Q: The target is a single-stranded DNA-binding protein from Bacillaceae.

Target sequence: MINHVVILGRLTKTPMLQTTNSGKKSTFISIATTTYNVHMKRNKTNYVSIKLWGQTAEYVVKKGKKGMEVSVEGILKTSSYVNEQDKQVFVTEVVAENVHLITSQFDETAQNVSNSNASEFEKFVNALQ

Starting minibinder: QRLFRLMLLFLRSKPRLRELARRPGARVHESFDRRTRTITFLVQFRDRRGRWRAAVFRFRLLQ

In silico complex, binder last:
């Protein structure tokens, strides 16, 4: 059986930490992710709400800011509750298992390299390590 | 590995990286430095005049 969600996008707002009655830490984050929609021939932004627990929640609240890029791996989790009208409501949410905040995307200026000199290319690659 | 998956996501989603990496004859080298937590892509590609060029893309994972 497979249940796996992977999302790369940007935080839409600065998250706030919550504490349950039992003392557990949690937060919700909202991630904006943009993909090209072939049917509409334009980019489409989706906003995905993600539940974080424990140290992951504390980490993201402490370090995360609106606009930061974030990667999330997690699962789809379904639950239900009975609302004020005595009706059962089903909820599907993403629950994070692993999160990375990405703090730098600096692109260096392109450099000329000889197309006939694989040795020079490998020297350049090794110098970056 | 989760890191390999993240590298694939960057290659598909970062516009300039994707554009250069998809060029005919382009060569891509990816690496991860555990000390700096930095993913590096080195892309060798041809410009419009046929000259070989290189671009470097770095993404740091906050700890």
């Amino acid at each position: 059986m497979i249940n796996h969600v992977v999302i790369l996008g940007r935080l839409t707002k600065t998250p706030m930490l919550q504490t349950t009655n039992s003392g557990k830490k949690s937060t919700f984050i909202s991630i904006a992710t943009t993909t090209y929609n072939v049917h509409m021939k334009r980019n489409k932004t989706n906003y995905v709400s993600i539940k974080l627990w424990g140290q992951t929640a504390e980490y993201v609240v402490k370090k995360g800011k609106k606009g930061m890029e974030v990667s999330v791996e997690g699962i789809l989790k379904t639950s239900s509750y009975v609302n004020e009208q005595d009706k059962q409501v089903f909820v599907t949410e993403v629950v994070a298992e692993n999160v990375h905040l990405i703090t730098s995307q600096f692109d260096e200026t392109a450099q000329n390299v000889s197309n006939s000199n694989a040795s020079e290319f490998e020297k350049f690659v090794n110098a970056l390590q | 590995q989760r890191l390999f998956r993240l590298m694939l996501l960057f290659l598909r989603s970062k516009p300039r990286l994707r554009e250069l990496a998809r060029r005919p004859g382009a060569r891509v080298h990816e690496s991860f430095d555990r000390r700096t937590r930095t993913i590096t892509f080195l892309v060798q590609f041809r410009d419009r005049r046929g000259r070989w060029r290189a671009a470097v893309f770095r993404f740091r994972l906050l700890q």

A: All structures and binding effects here are inferred by computation, not observed.

Q: Would you expect the binder mutations A21L+Q44R to destabilise the complex?

A: No, stability likely stays about the same, and the parent sequence stands. Position 21, in the second helix, makes no steady contact either way. On the second strand, arginine rests against target F121 as glutamine did.

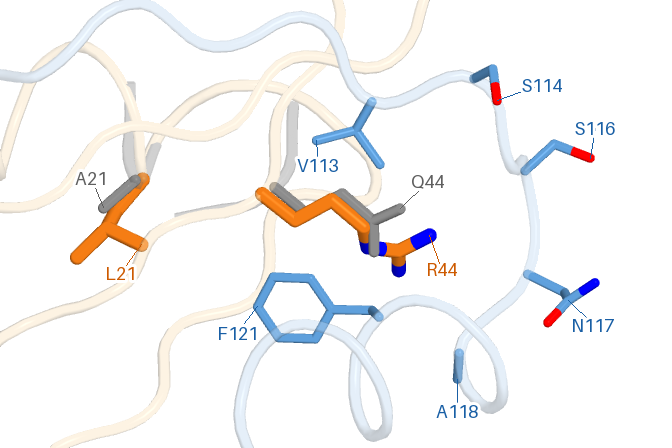
Q44R and A21L, with target residues including V113 and F121; old side chains are gray, new ones orange and target residues blue. These views use one predicted model apiece and draw its polar contacts as dashes; only those that persist from model to model count as bonds in the text.

Q: How does F57Y+R60L compare with the parent sequence in predicted affinity?

A: It matches closely and is not adopted. The binder shifts, moving its third-strand ring at 57 from target D107 to F106. Position 60 loses a backbone hydrogen bond to target S104 but keeps one to T103, a bond that needs no particular side chain.

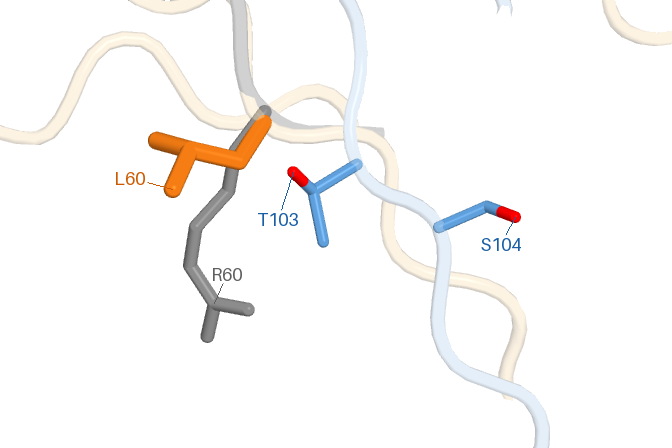
R60L with target T103 and S104.

Q: Any predicted binding benefit from S13K+A55R?

A: None, the pair is a predicted liability. Binder S13, in the first helix, only grazed target L8, and third-strand A55 grazed target A110. Long, charged replacements may crowd these spots, but no reliable pose emerges to show it.

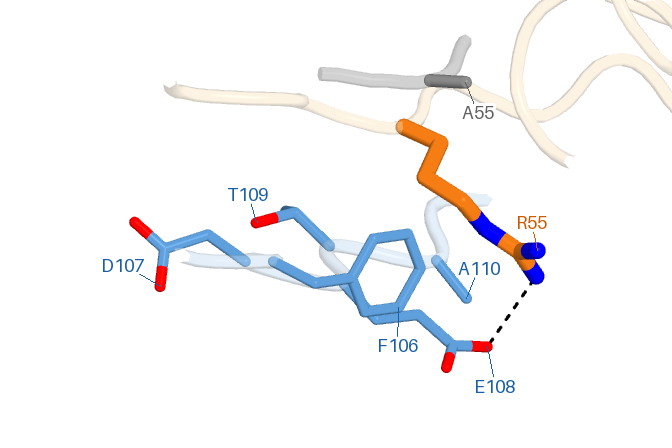
A55R with target residues F106 to A110.

Q: If we make Q44I+F57D, do we lose modelled affinity?

A: Yes, it falls, and the binder's placement becomes uncertain. Binder Q44 lay against target F121, and F57 against target D107. Aspartate beside that acidic residue could be repelled, though the isoleucine may also contribute.

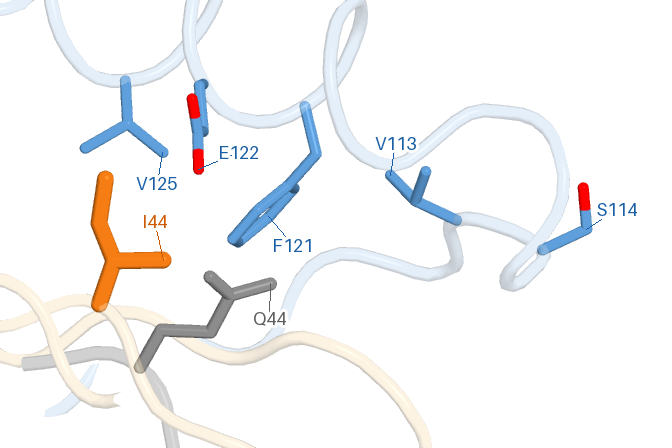
Q44I with target residues including V113, F121 and V125.

Q: Does F10L+L11F leave predicted binding intact?

A: Yes, and it improves it greatly, making this the parent sequence. In the first helix, L10 keeps phenylalanine's contact with target L8 but loses I102, while position 11 has no steady partner before or after. Binder R16 gains contact with target F106 and a salt bridge to E108. The helices may settle differently, but neither mutation can be credited alone.

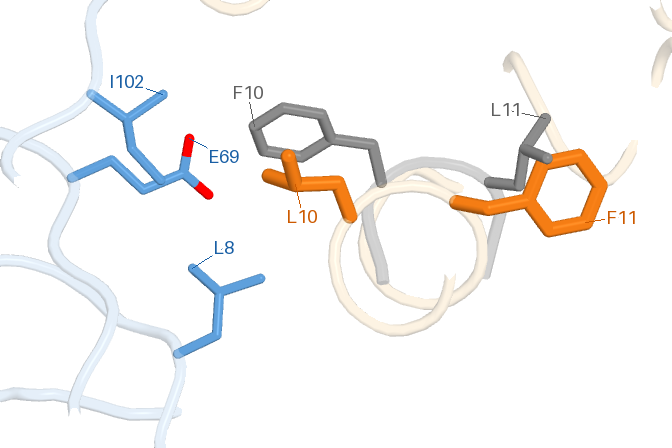
F10L and L11F with target L8, E69 and I102.

Q: Would you expect L10Y+R58F to destabilise the complex?

A: Yes, likely severely, with no dependable pose. Third-strand R58 had a salt bridge to target D107 and hydrogen bonds to the backbones of Q105 and L128. Phenylalanine cannot form a salt bridge, and tyrosine may fit poorly against target L8.

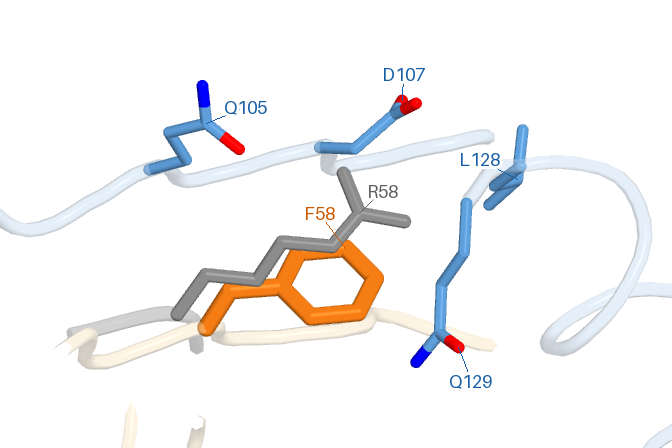
R58F with target Q105, D107, L128 and Q129.

Q: How does R16F+F59S compare with the parent sequence?

A: Its predicted affinity falls short. In the second helix, F16 still touches target F106 but loses arginine's salt bridge to E108. On the third strand, S59 trades phenylalanine's packing against target I102 and S104 for a hydrogen bond to S104, probably poor compensation.

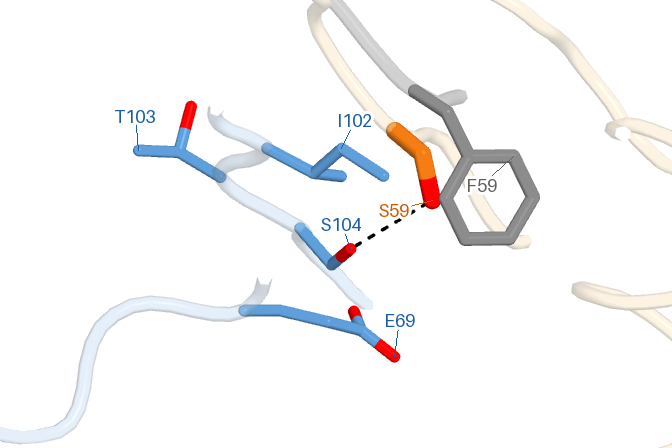
F59S with target E69, I102, T103 and S104.

Q: Is F59W+L62A expected to help binding?

A: No, it is predicted to hurt. The larger W59 keeps target I102 but exchanges S104 for Q105. Near the binder's end, A62 retains leucine's backbone bonds and contact with target L101, but no longer reaches T103. Binder K14 also swaps its salt bridge from target E69 to D107.

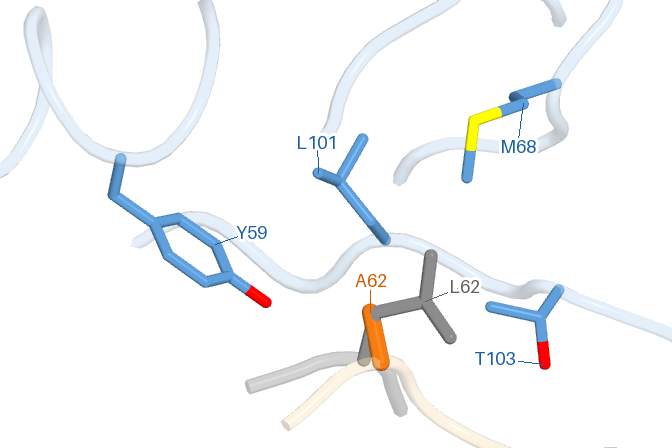
L62A with target Y59, M68, L101 and T103.

Q: If we make L8R+E30A, do we lose predicted affinity?

A: No, we gain it, and this becomes the parent sequence. Neither position had a steady contact. Now the binder shifts: first-helix R8 lies against target F124 and L128, first-strand A30 meets target F121, and binder F11 reaches L128. Arginine's long hydrocarbon stem and alanine's uncharged methyl plausibly suit this hydrophobic target helix.

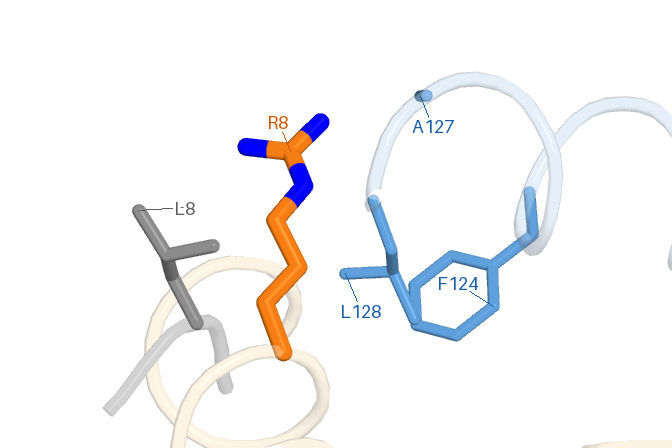
L8R with target F124, A127 and L128.

Q: Does modelled binding survive R5K+Q44L?

A: No, it is badly impaired. First-helix R5 touched target V6 and formed a salt bridge with E73; lysine holds neither, suggesting that charge alone is insufficient. L44 packs against target V113, S116 and F121 but loses glutamine's hydrogen bonds to the V113 and S114 backbone. The binder also shifts.

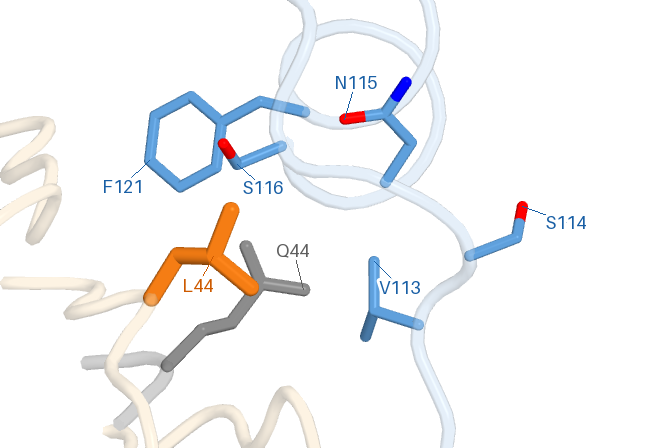
Q44L with target residues V113 to S116 and F121.

Q: Would you expect F57A+R58M to destabilise the complex?

A: Yes, it is likely destabilised. Position 57 still touches target F106, and 58 keeps its backbone bond to target Q105. Binder F59 loses F106, however, so removing the neighbouring ring may loosen that cluster.

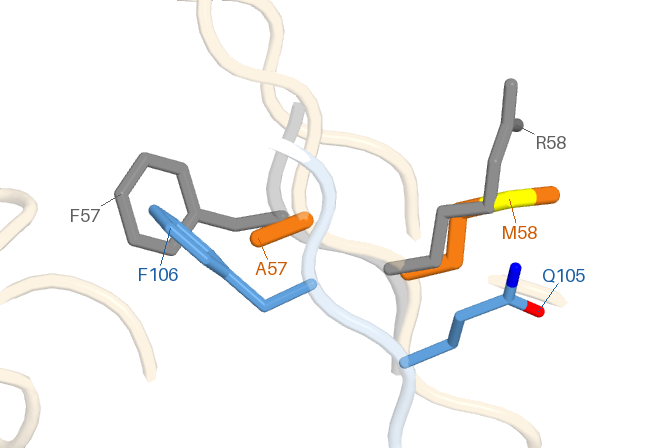
R58M and F57A with target Q105 and F106.

Q: Where does R5E+A30K stand against the parent sequence?

A: Far below it in predicted affinity. Binder E5 loses arginine's contacts with target V6 and E73, presumably repelled by the latter. K30 loses alanine's contact with target F121, and the shifted binder's R8 and F11 leave target L128.

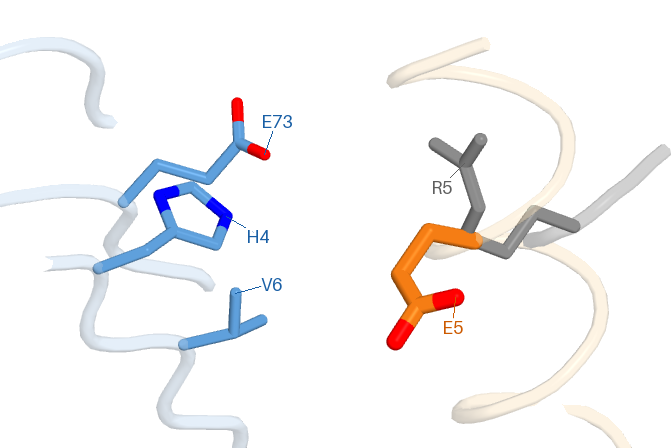
R5E with target H4, V6 and E73.

Q: Any predicted benefit from R12M+A55H?

A: None, it is a large predicted liability. First-helix M12 packs against target L128, which arginine only brushed. But H55 merely skims target D107 to T109, where alanine sat against E108, and binder R16 loses its packing on E108. Position 55 may have little room.

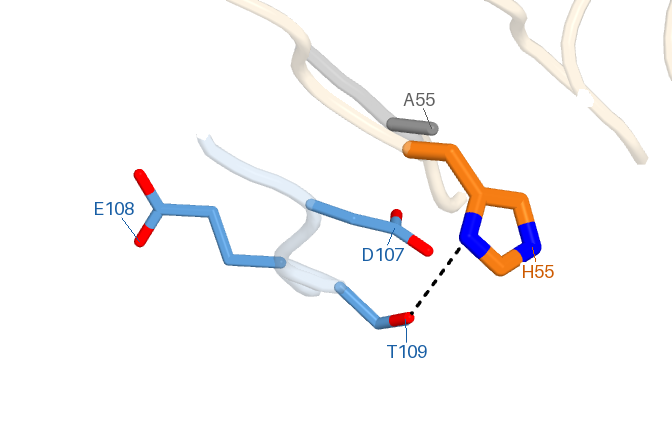
A55H with target D107, E108 and T109.

Q: Does A30G+L62A cost us modelled affinity?

A: Yes, it falls sharply. Binder G30 loses alanine's contact with target F121, and A62 loses leucine's with target T103. Both remove nonpolar surface, and glycine may also loosen the first strand.

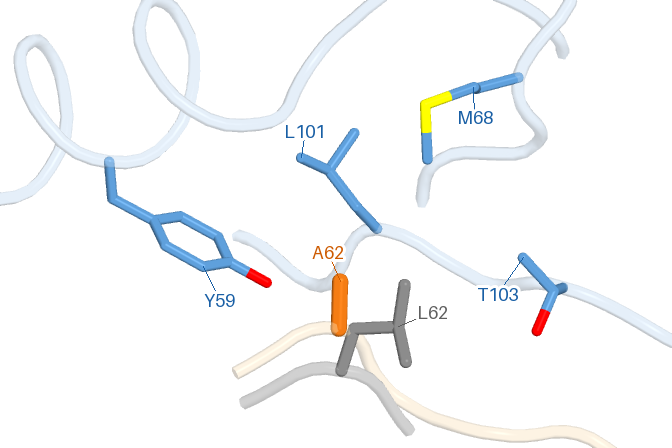
L62A with target Y59, M68, L101 and T103.

Q: Does R27K+L62A leave predicted binding intact?

A: No, it impairs it greatly. First-strand position 27 has no steady contact with either side chain. A62 again loses target T103, and the binder shifts, drawing R8 and F11 off target L128. Every candidate with L62A fares worse, which implicates it, although it never appears alone.

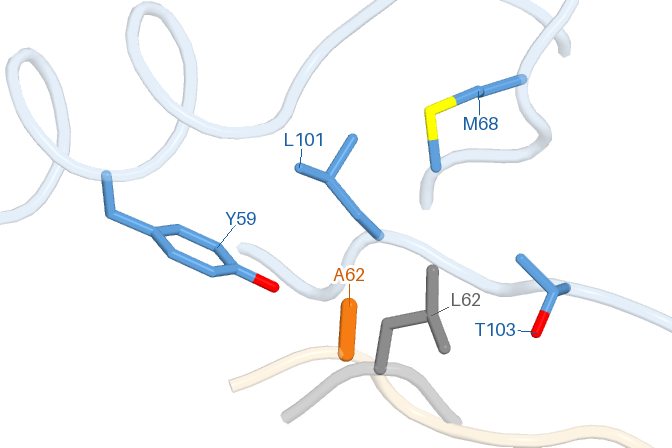
L62A with target Y59, M68, L101 and T103.

Q: Would you expect R37N+F45Y to destabilise the complex?

A: No, it is likely stabilised, and this becomes the parent sequence. On the second strand, N37 gives up arginine's glancing contact with target H100, while Y45 just reaches target E108, where phenylalanine had no steady partner. Binder Q63 gains a backbone hydrogen bond to target K63. These small changes do not clearly explain the gain.

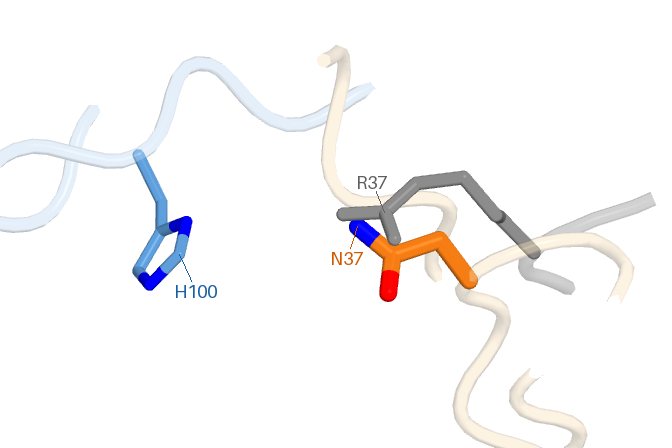
R37N with target H100.

Q: How does A54L+R60T compare in predicted affinity?

A: It roughly matches the parent sequence, which stays. Third-strand A54 hardly touched the target; leucine packs against target F121 and F124 and bonds to T109 through its backbone. T60 keeps the backbone bond to target T103. Binder R16 loses its packing on target E108, possibly offsetting the additions.

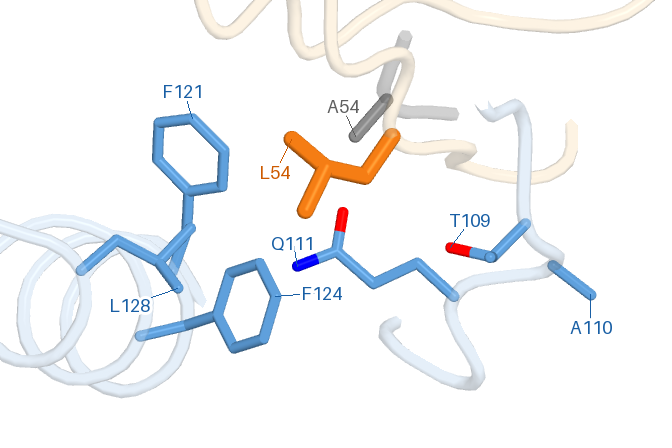
A54L with target residues including T109, F121 and F124.

Q: Any expected binding gain from H29W+F57M?

A: None, binding is predicted to weaken. First-strand W29 meets target F121 as histidine did, and M57 still touches target F106. Yet binder K14 and F59 both lose F106, again suggesting that a ring at 57 supports this cluster.

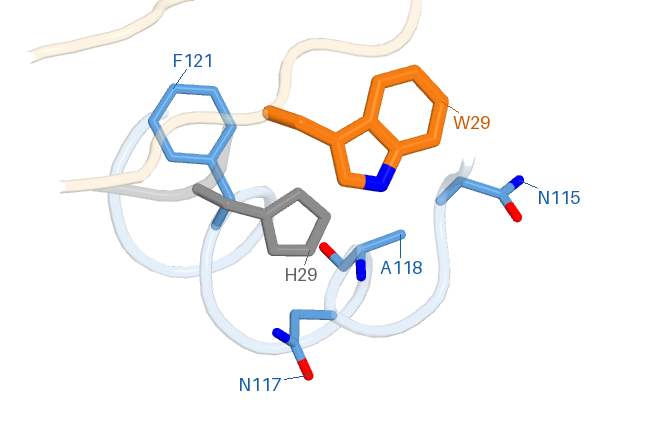
H29W with target N115, N117, A118 and F121.

Q: If we make L10F+A30E, do we lose predicted affinity?

A: Yes, a great deal. Both restore starting residues. Binder F10 adds target I102 to its L8 contact, while position 30 has no steady contact before or after. Binder K14 and F59 lose target F106, so the bulkier ring may disturb its neighbours, though the glutamate could also matter.

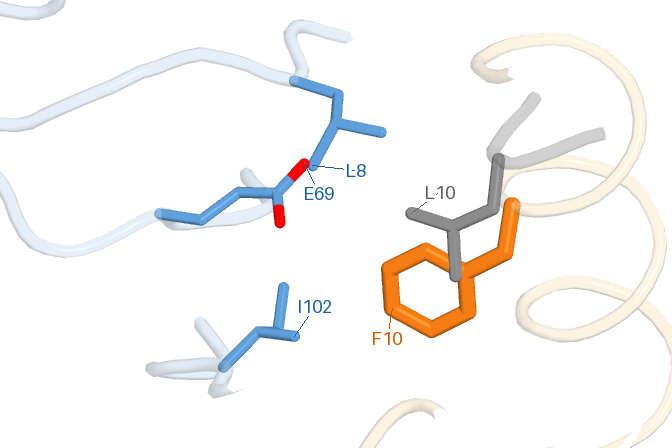
L10F with target L8, E69 and I102.

Q: Which design comes out best overall?

A: The one carrying L8R+F10L+L11F+E30A+R37N+F45Y, predicted to bind far better than the start, with a confidently modelled interface.

Final sequence: QRLFRLMRLLFRSKPRLRELARRPGARVHASFDRRTNTITFLVQYRDRRGRWRAAVFRFRLLQ

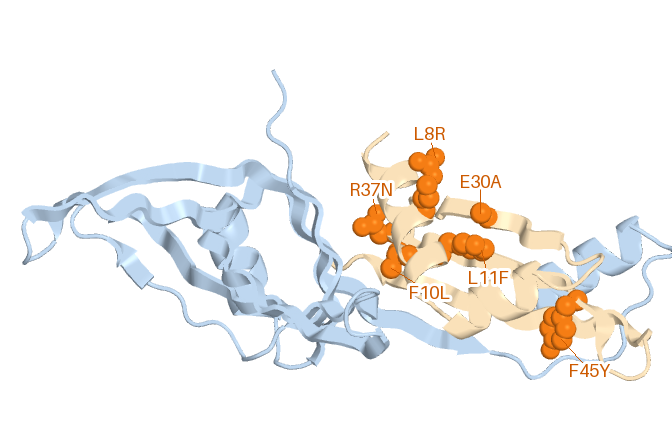
The final complex, with the target pale blue, the binder pale orange and side chains that differ from the start as orange spheres.

Q: What does this target want from a binder?

A: The predictions favor a third strand and tail that pair, backbone to backbone, with target L101, T103, Q105 and D107. Along the binder, they favor a small residue at 55, an aromatic ring at 57, arginine at 58, phenylalanine at 59 against target I102 and F106, and leucine at 62 against target L101 and T103. Positions 54 and 60 appear more tolerant.

They also favor salt bridges from binder R2 and R5 to target E73, K14 to E69, and R16 to E108. Leucine at 10 suits target L8, and binder H29 and Q44 cover target F121. Binder R8, F11, A30, N37 and Y45 accompany gains without steady contacts in the final model.

They disfavor replacing binder R5, shrinking L62, enlarging A55, removing the ring at 57, and putting a ring at 10 or charge or glycine at 30. Since the mutations come in pairs, each single-position preference remains an inference.